User: The target is a bacterial GNAT family acetyltransferase: MIKELENFEINEVLDIWLKTNIKAHNFIDKNYWINNYELVKTKYIPNSKTLVYKEHNISKGFVSIMNDSFIGALFVLEDYQGKGIGKSLIDYCKNLYPKLELSVYKENTSAVAFYRKCGFKIEKEMQCEDIPNKEYLMKWIK
The starting binder is a nanobody, numbered sequentially along its chain: QVQLQESGGGLVQPGGSLRLSCAASGTIGVIWSGGWYRQAPGKERELVASIFPDDRTRYAESVEGRFTISRDNVKNTLYLQMNSLKPEDTAMYYCRDRFFGSWGQGTQVTVSS

This is the structural model for those sequences.
């Protein structure tokens, strides 16, 4: 079941964000994610539209949308990956918005492959602002 | 929603200075993490400078020591102070808000004698 984030779920979503980013981005020092936790909690989540995939009272993944088009976050707990949750969240967003955009680290090849399967195309490769790595800017249009 | 507007570009002689501004507006109008990019005709858009929520900064090697990125949280404005300008700095300059994925429309900087 996909629903909008409720205030009592914020810490649960942040734990998903932290754990999955550390695991998925092993080429990045884990302290980068730990040091940004408070910013995500107090600034990013409250200023986004966040949708939670929940089953049997367990939040298994979420997506955060900024500016009605930009996917700022999409994460699925490791134990529930490969079960179509990420695609379900993306498909839900595709029904809400006429276009979707995102940035993904080039080295995160599994995420790049996932978004390509979801119909996103690489628009541009560019230097990351936050680390000395490259990222893809990807877009989907209905 | 966040909208970005660059200003402060123009024509300047080599060795001169310019200060670019990127005003953030919309629902919250704040740039917590962002940067300046530039694109010369026929070239790829490249990162010039970044600023992080804790005010750390990064610069491209080609501009380090000459350019300074800063932020005014009261005015919700991102700045790029450009000193000792060279013809190679000629480009359209864009600001970006990484969190919202927003881009400005750009401001032209031209360095020529």
């Amino acid at each position: 079941m996909i629903k909008e984030l409720e205030n009592f779920e914020i810490n649960e979503v942040l734990d998903i964000w932290l754990k999955t980013n550390i695991k998925a981005h092993n080429f990045i020092d884990k302290n980068y994610w730990i040091n940004n936790y408070e910013l995500v909690k107090t600034k990013y989540i409250p200023n986004s539209k966040t949708l939670v995939y929940k089953e049997h009272n367990i939040s298994k993944g979420f997506v955060s949308i900024m500016n009605d088009s930009f996917i700022g976050a999409l994460f699925v707990l490791e134990d529930y990956q490969g079960k179509g949750i990420g695609k379900s969240l993306i498909d839900y967003c595709k029904n809400l918005y006429p276009k979707l955009e995102l940035s993904v680290y080039k080295e995160n090849t599994s995420a790049v492959a996932f978004y390509r399967k979801c119909g996103f195309k690489i628009e541009k490769e560019m230097q990351c602002e936050d680390i000395p790595n490259k990222e893809y800017l990807m877009k989907w249009i209905k | 929603q966040v909208q970005l507007q660059e200003s402060g570009g123009g024509l300047v002689q080599p060795g001169g200075s310019l200060r670019l501004s990127c005003a953030a507006s919309g629902t919250i109008g704040v740039i917590w993490s962002g940067g300046w990019y530039r694109q010369a005709p026929g070239k790829e858009r490249e990162l010039v400078a970044s600023i992080f929520p804790d005010d750390r900064t990064r610069y491209a090697e080609s501009v380090e020591g000459r350019f300074t990125i800063s932020r005014d949280n009261v005015k919700n404005t991102l700045y790029l102070q450009m000193n000792s300008l060279k013809p190679e700095d000629t480009a359209m300059y864009y600001c970006r808000d990484r969190f919202f994925g927003s881009w400005g429309q750009g401001t032209q900087v031209t360095v020529s004698s």

Advisor: All the complexes here are computer models, so each binding outcome is a prediction rather than a measurement.

User: What happens with R58E, F99Y and G101Q together?

Advisor: The modelled interaction gets weaker. In the parent sequence, CDR2 residue R58 hydrogen-bonds to the backbone of target E129, while in CDR3, F99 rests against target Y44 and M66 and G101 grazes target F70. Glutamate near the acidic E129 may be unwelcome, but the variant has no reliable pose and no single replacement can be blamed.

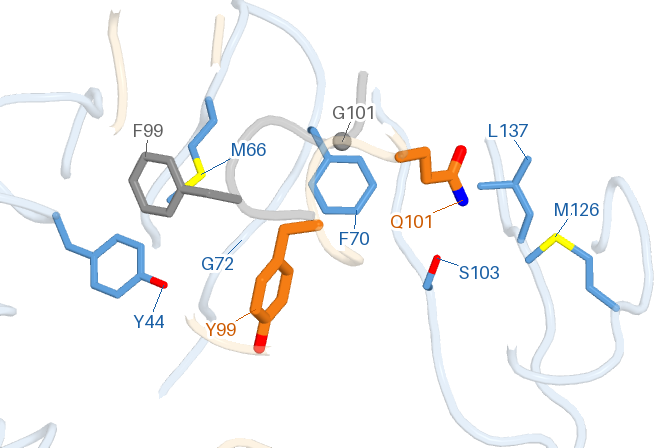
F99Y and G101Q near target Y44, M66 and F70, with old side chains in gray, new ones in orange and target residues in blue. These views use one predicted model apiece and draw its polar contacts as dashes; only those that persist from model to model count as bonds in the text.

User: How about G34E, in CDR1?

Advisor: It weakens the predicted interaction. Binder G34 only brushes target E129. The variant's placement is uncertain, but glutamate plausibly brings both crowding and a repelling charge.

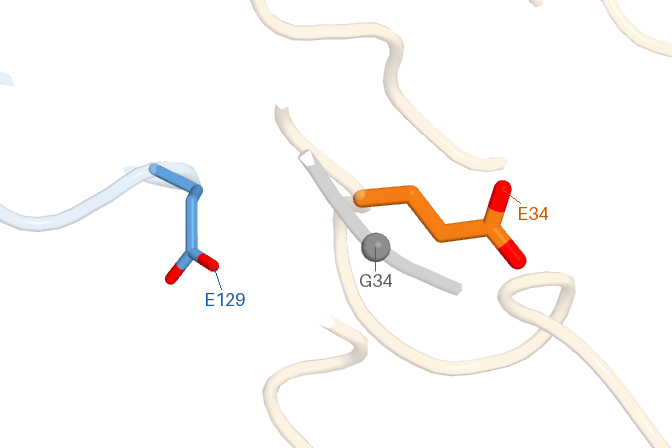
G34E beside target E129.

User: And F100R in CDR3?

Advisor: Predicted binding is weaker. The parent's F100 lies against target N47 and M66, and no dependable pose shows what arginine does instead. Trading that ring for a charged chain seems unfavorable in this sequence background.

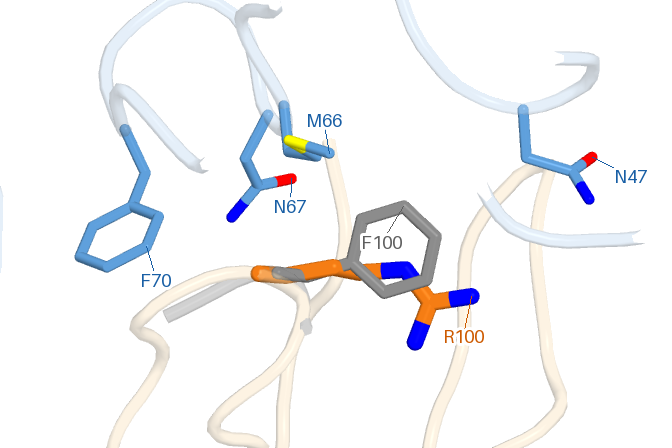
F100R with target N47, M66, N67 and F70.

User: What do I28T, F52L and F99L do in combination?

Advisor: The modelled interaction is about unchanged. In CDR1, T28 keeps the contact I28 has with target N47. In CDR2, L52 retains target D130 but gives up E129, and in CDR3, L99 retains Y44 but gives up M66. Framework Y37 also loses its hydrogen bond to the backbone of target Q127. The smaller side chains are tolerated as a set, but the parent sequence stays.

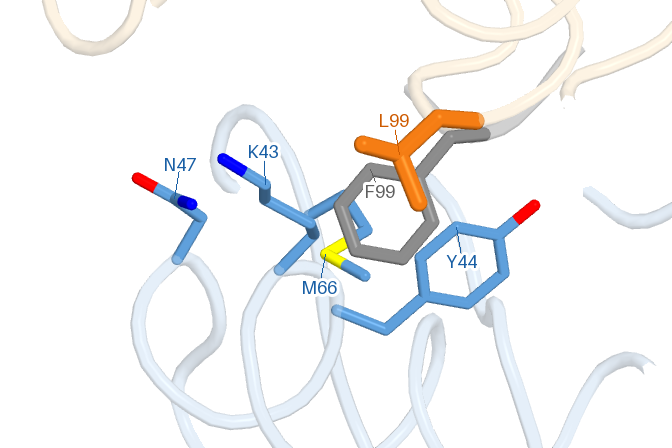
F99L with target K43, Y44, N47 and M66.

User: What about R98K, G101R and S102G, all in CDR3?

Advisor: Together they make the modelled interaction weaker, with no trustworthy pose. Binder R98 forms salt bridges with target E129, D130 and E135, G101 lies by target F70, and S102 hydrogen-bonds to target N67. Lysine may bridge several acids less well than arginine's broad tip, and glycine lacks serine's hydroxyl, but these effects cannot be separated from that of G101R.

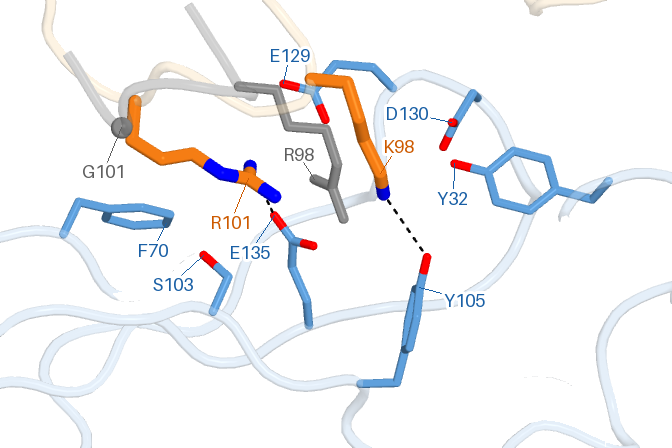
R98K and G101R near target F70, E129, D130 and E135.

User: What does G101Y do alone?

Advisor: The predicted interaction weakens. Glycine makes only glancing contact with target F70, and the tyrosine variant does not settle convincingly on the target. Since the variants carrying glutamine or arginine here also fall behind, the loop may need glycine's small size or flexibility.

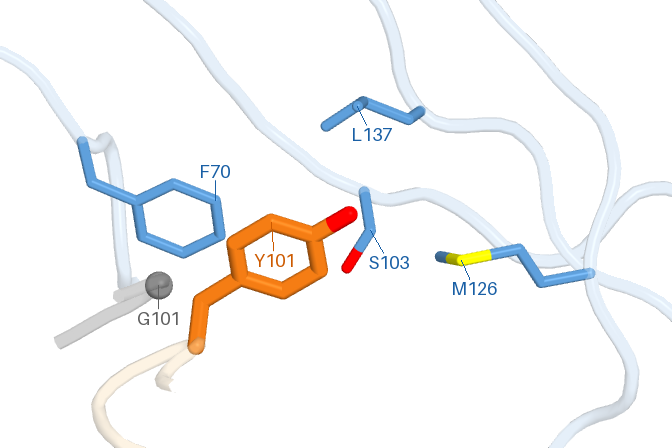
G101Y among target F70, S103, M126 and L137.

User: How do S33K, P53S and R58G fare?

Advisor: Binding is predicted to be weaker. S33 in CDR1 has no lasting target contact, whereas in CDR2, P53 leans on target L39 and R58 bonds to the E129 backbone. Removing those two side chains could loosen CDR2's hold, although without a credible pose the lysine remains a suspect too.

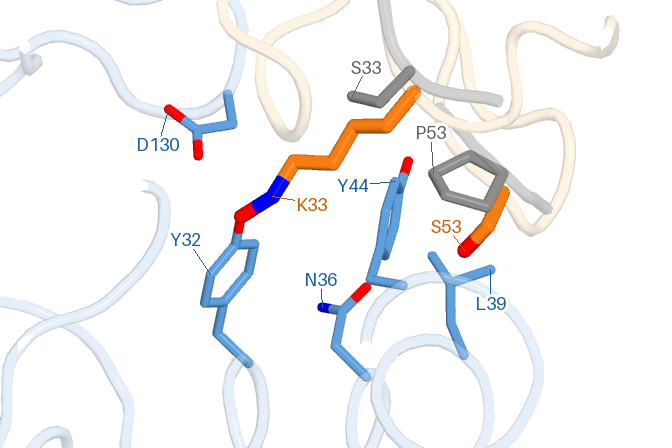
S33K and P53S near target Y32, N36, L39 and D130.

User: What comes of F99I?

Advisor: A weaker modelled interaction, and an uncertain pose. Binder F99 sits against target Y44 and M66. Leucine is tolerated here in a combined variant, so the trouble may be isoleucine's branching next to the backbone more than the missing ring.

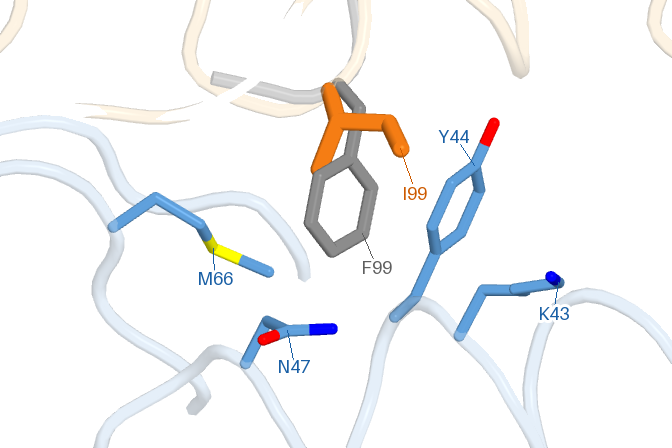
F99I, laid onto the parent's pose, with target K43, Y44, N47 and M66.

User: What about W32D in CDR1?

Advisor: The modelled interaction gets stronger. Tryptophan simply rests against K43 and Y44 on a target helix. Aspartate keeps both contacts, reaches L39, and adds a salt bridge with K43 and a hydrogen bond to Y44. A small acid apparently suits the lysine's charge and the tyrosine's hydroxyl better than a bulky ring does. This variant becomes the parent sequence.

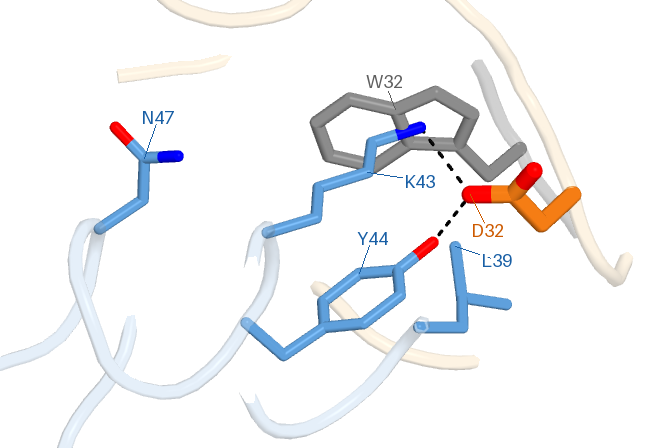
W32D with target L39, K43, Y44 and N47.

User: And S33V, next door?

Advisor: This strengthens the predicted interaction. Serine has no persistent target contact, valine just skims target E129, and binder F100 loses touch with target N47. Those contacts do not explain the gain; valine may help hold CDR1 in shape. V33 joins D32 in the parent sequence.

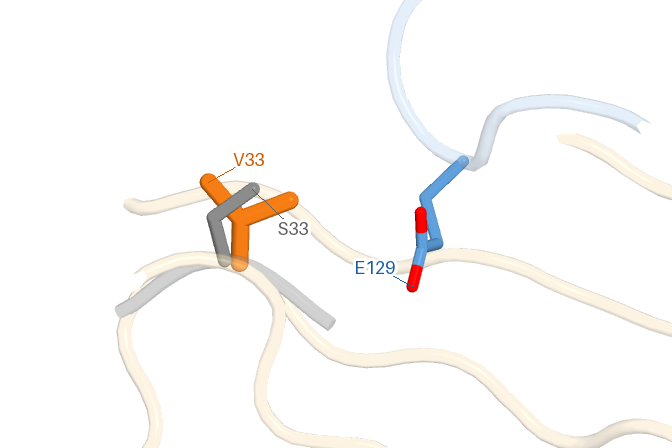
S33V near target E129.

User: What does S50K in CDR2 do?

Advisor: The modelled interaction becomes much weaker. Binder S50 nestles against target E129 and hydrogen-bonds to its backbone. The lysine variant has no reliable pose, but its long chain probably cannot fit where serine does, however attractive the neighboring acids are.

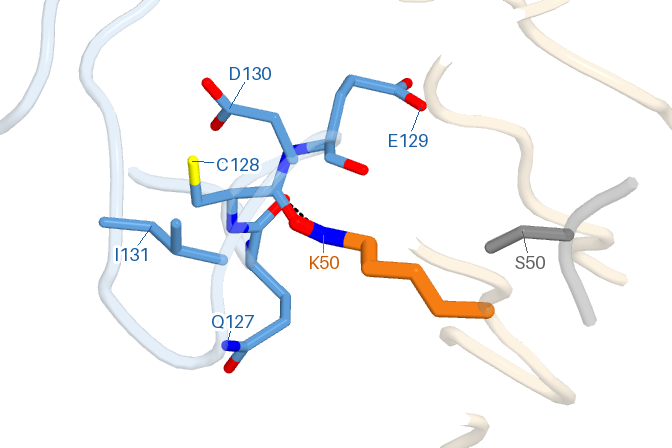
S50K beside the target stretch from Q127 to I131.

User: What happens with F52L, F99W and F100R together?

Advisor: The predicted interaction is stronger. In the current parent, F99 touches only target Y44, whereas W99 spreads across N36, L39 and Y44. R100 preserves F100's contacts with target Y44 and M66 and its backbone hydrogen bond to N67, though it puts a positive charge near target K43. L52 keeps target D130 and loses E129. Hydrogen bonds from binder Q1 to target D68 and from the binder L47 backbone to target Q127 also disappear.

Tryptophan's wider coverage of the helical surface is a plausible cause, especially as F100R alone weakens the starting design's modelled interaction, but no variant isolates it. All three replacements enter the parent sequence.

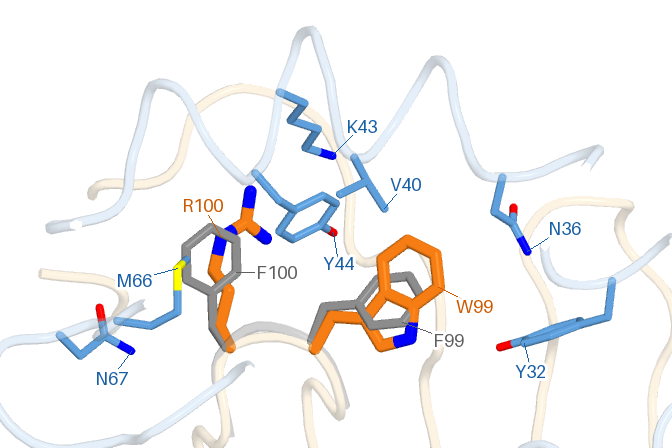
F99W and F100R near target N36, K43, Y44, M66 and N67.

User: How about G29F in CDR1?

Advisor: Predicted binding drops sharply. Glycine has no steady target contact, and phenylalanine gains one with target N47. However, binder I28 loses N47, V30 loses its backbone hydrogen bond to target K43, and Y37 loses target M126. The ring seems to displace its neighbors, costing more than it adds.

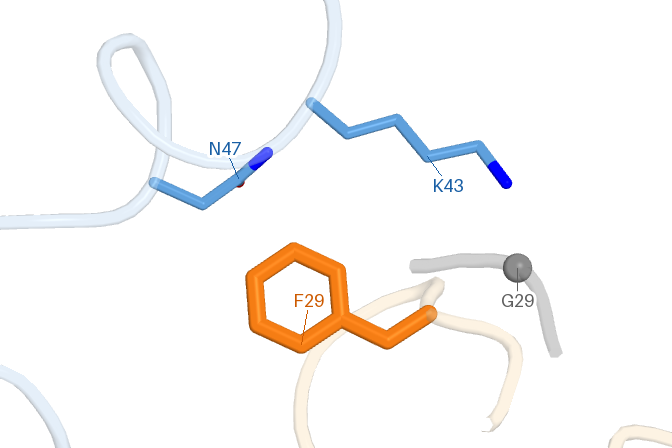
G29F with target K43 and N47.

User: And L52Y?

Advisor: It leaves the modelled interaction far weaker, with no convincing pose. Binder L52 lies against target D130. Phenylalanine makes that contact in earlier designs, so a ring as such is unlikely to be the problem. Tyrosine's extra hydroxyl may not fit, or the site may have less room in this parent.

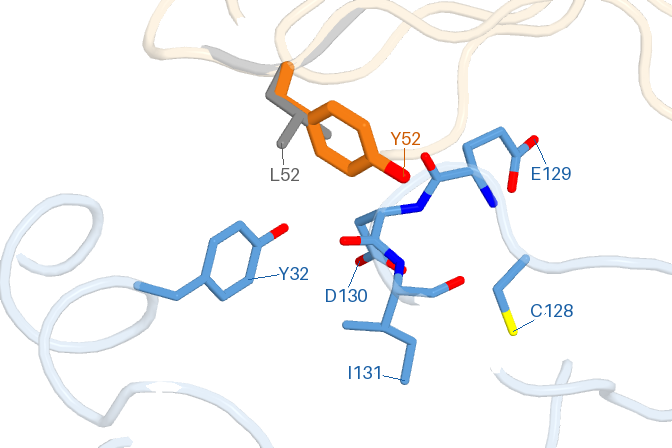
L52Y, laid onto the parent's pose, near target Y32, E129 and D130.

User: What do G29D, R98I and R100G do?

Advisor: They greatly weaken the predicted interaction. Binder G29 has no regular target contact, but isoleucine cannot reproduce R98's salt bridges with target E129, D130 and E135, and glycine removes the side chain that R100 lays against target Y44 and M66. Losing the salt bridges is a likely contributor, though the pose is unresolved and any of the three could matter.

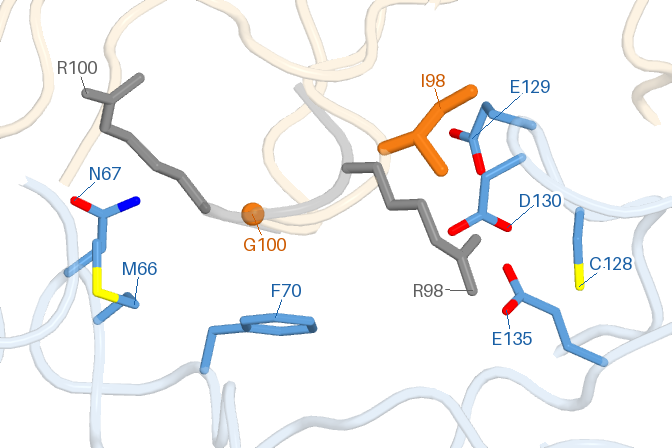
R98I and R100G, laid onto the parent's pose, near target M66, N67, E129, D130 and E135.

User: What about I28D, W99Y and G101P?

Advisor: The modelled interaction is much weaker, and the variant's position on the target is unclear. In the parent, I28 touches target N47, W99 covers N36, L39 and Y44, and G101 skims F70. Aspartate adds a charge, tyrosine offers less surface, and proline stiffens the loop, but their individual shares are unknown. The parent sequence stays.

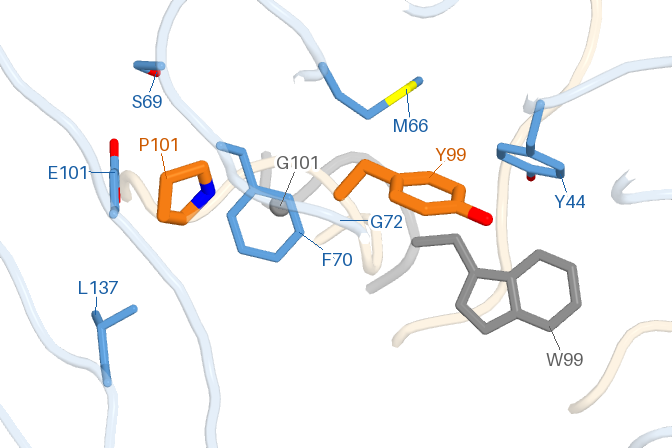
W99Y and G101P, laid onto the parent's pose, near target Y44, M66 and F70.

User: Which design comes out best, and what does this target want?

Advisor: The best carries W32D, S33V, F52L, F99W and F100R: QVQLQESGGGLVQPGGSLRLSCAASGTIGVIDVGGWYRQAPGKERELVASILPDDRTRYAESVEGRFTISRDNVKNTLYLQMNSLKPEDTAMYYCRDRWRGSWGQGTQVTVSS

Its predicted interaction is far stronger than the starting design's, with moderate confidence in the modelled interface.

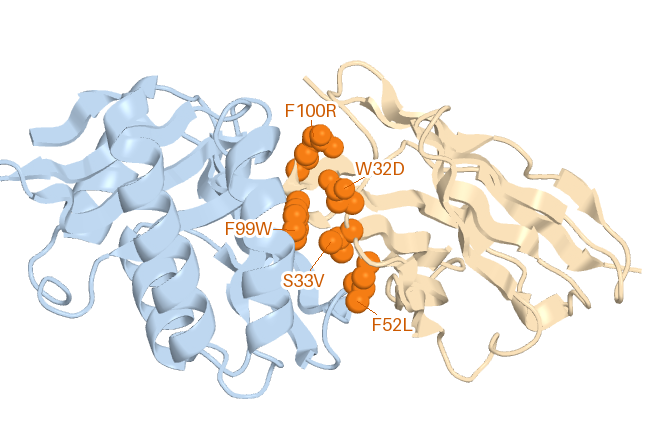
The whole final complex, with the target pale blue, the binder pale orange and side chains that differ from the start as orange spheres.

On the target's helical side, the predictions favor a small acid at binder position 32 to pair with K43 and Y44. Tryptophan at 99 covers target N36, L39 and Y44, and arginine at 100 lies along Y44 and M66, though both are supported only in combination with L52. Valine is preferred to serine at 33, for unclear reasons.

On the acidic side, the models favor keeping binder R96 and R98, which between them form salt bridges with target E129, D130 and E135. Small S50 bonds to the E129 backbone, and leucine or phenylalanine at 52 meets D130. Binder framework residues Y37, L47 and W103 cover target M126, Q127 and E129, while Q1, V2 and S102 hold target N67, although none of these is varied alone.

The predictions argue against bulky replacements for the binder's glycines at 29 and 101, glutamate at 34, lysine at 50, tyrosine at 52 and isoleucine at 99. They favor complementary charge where the side chain also fits the space.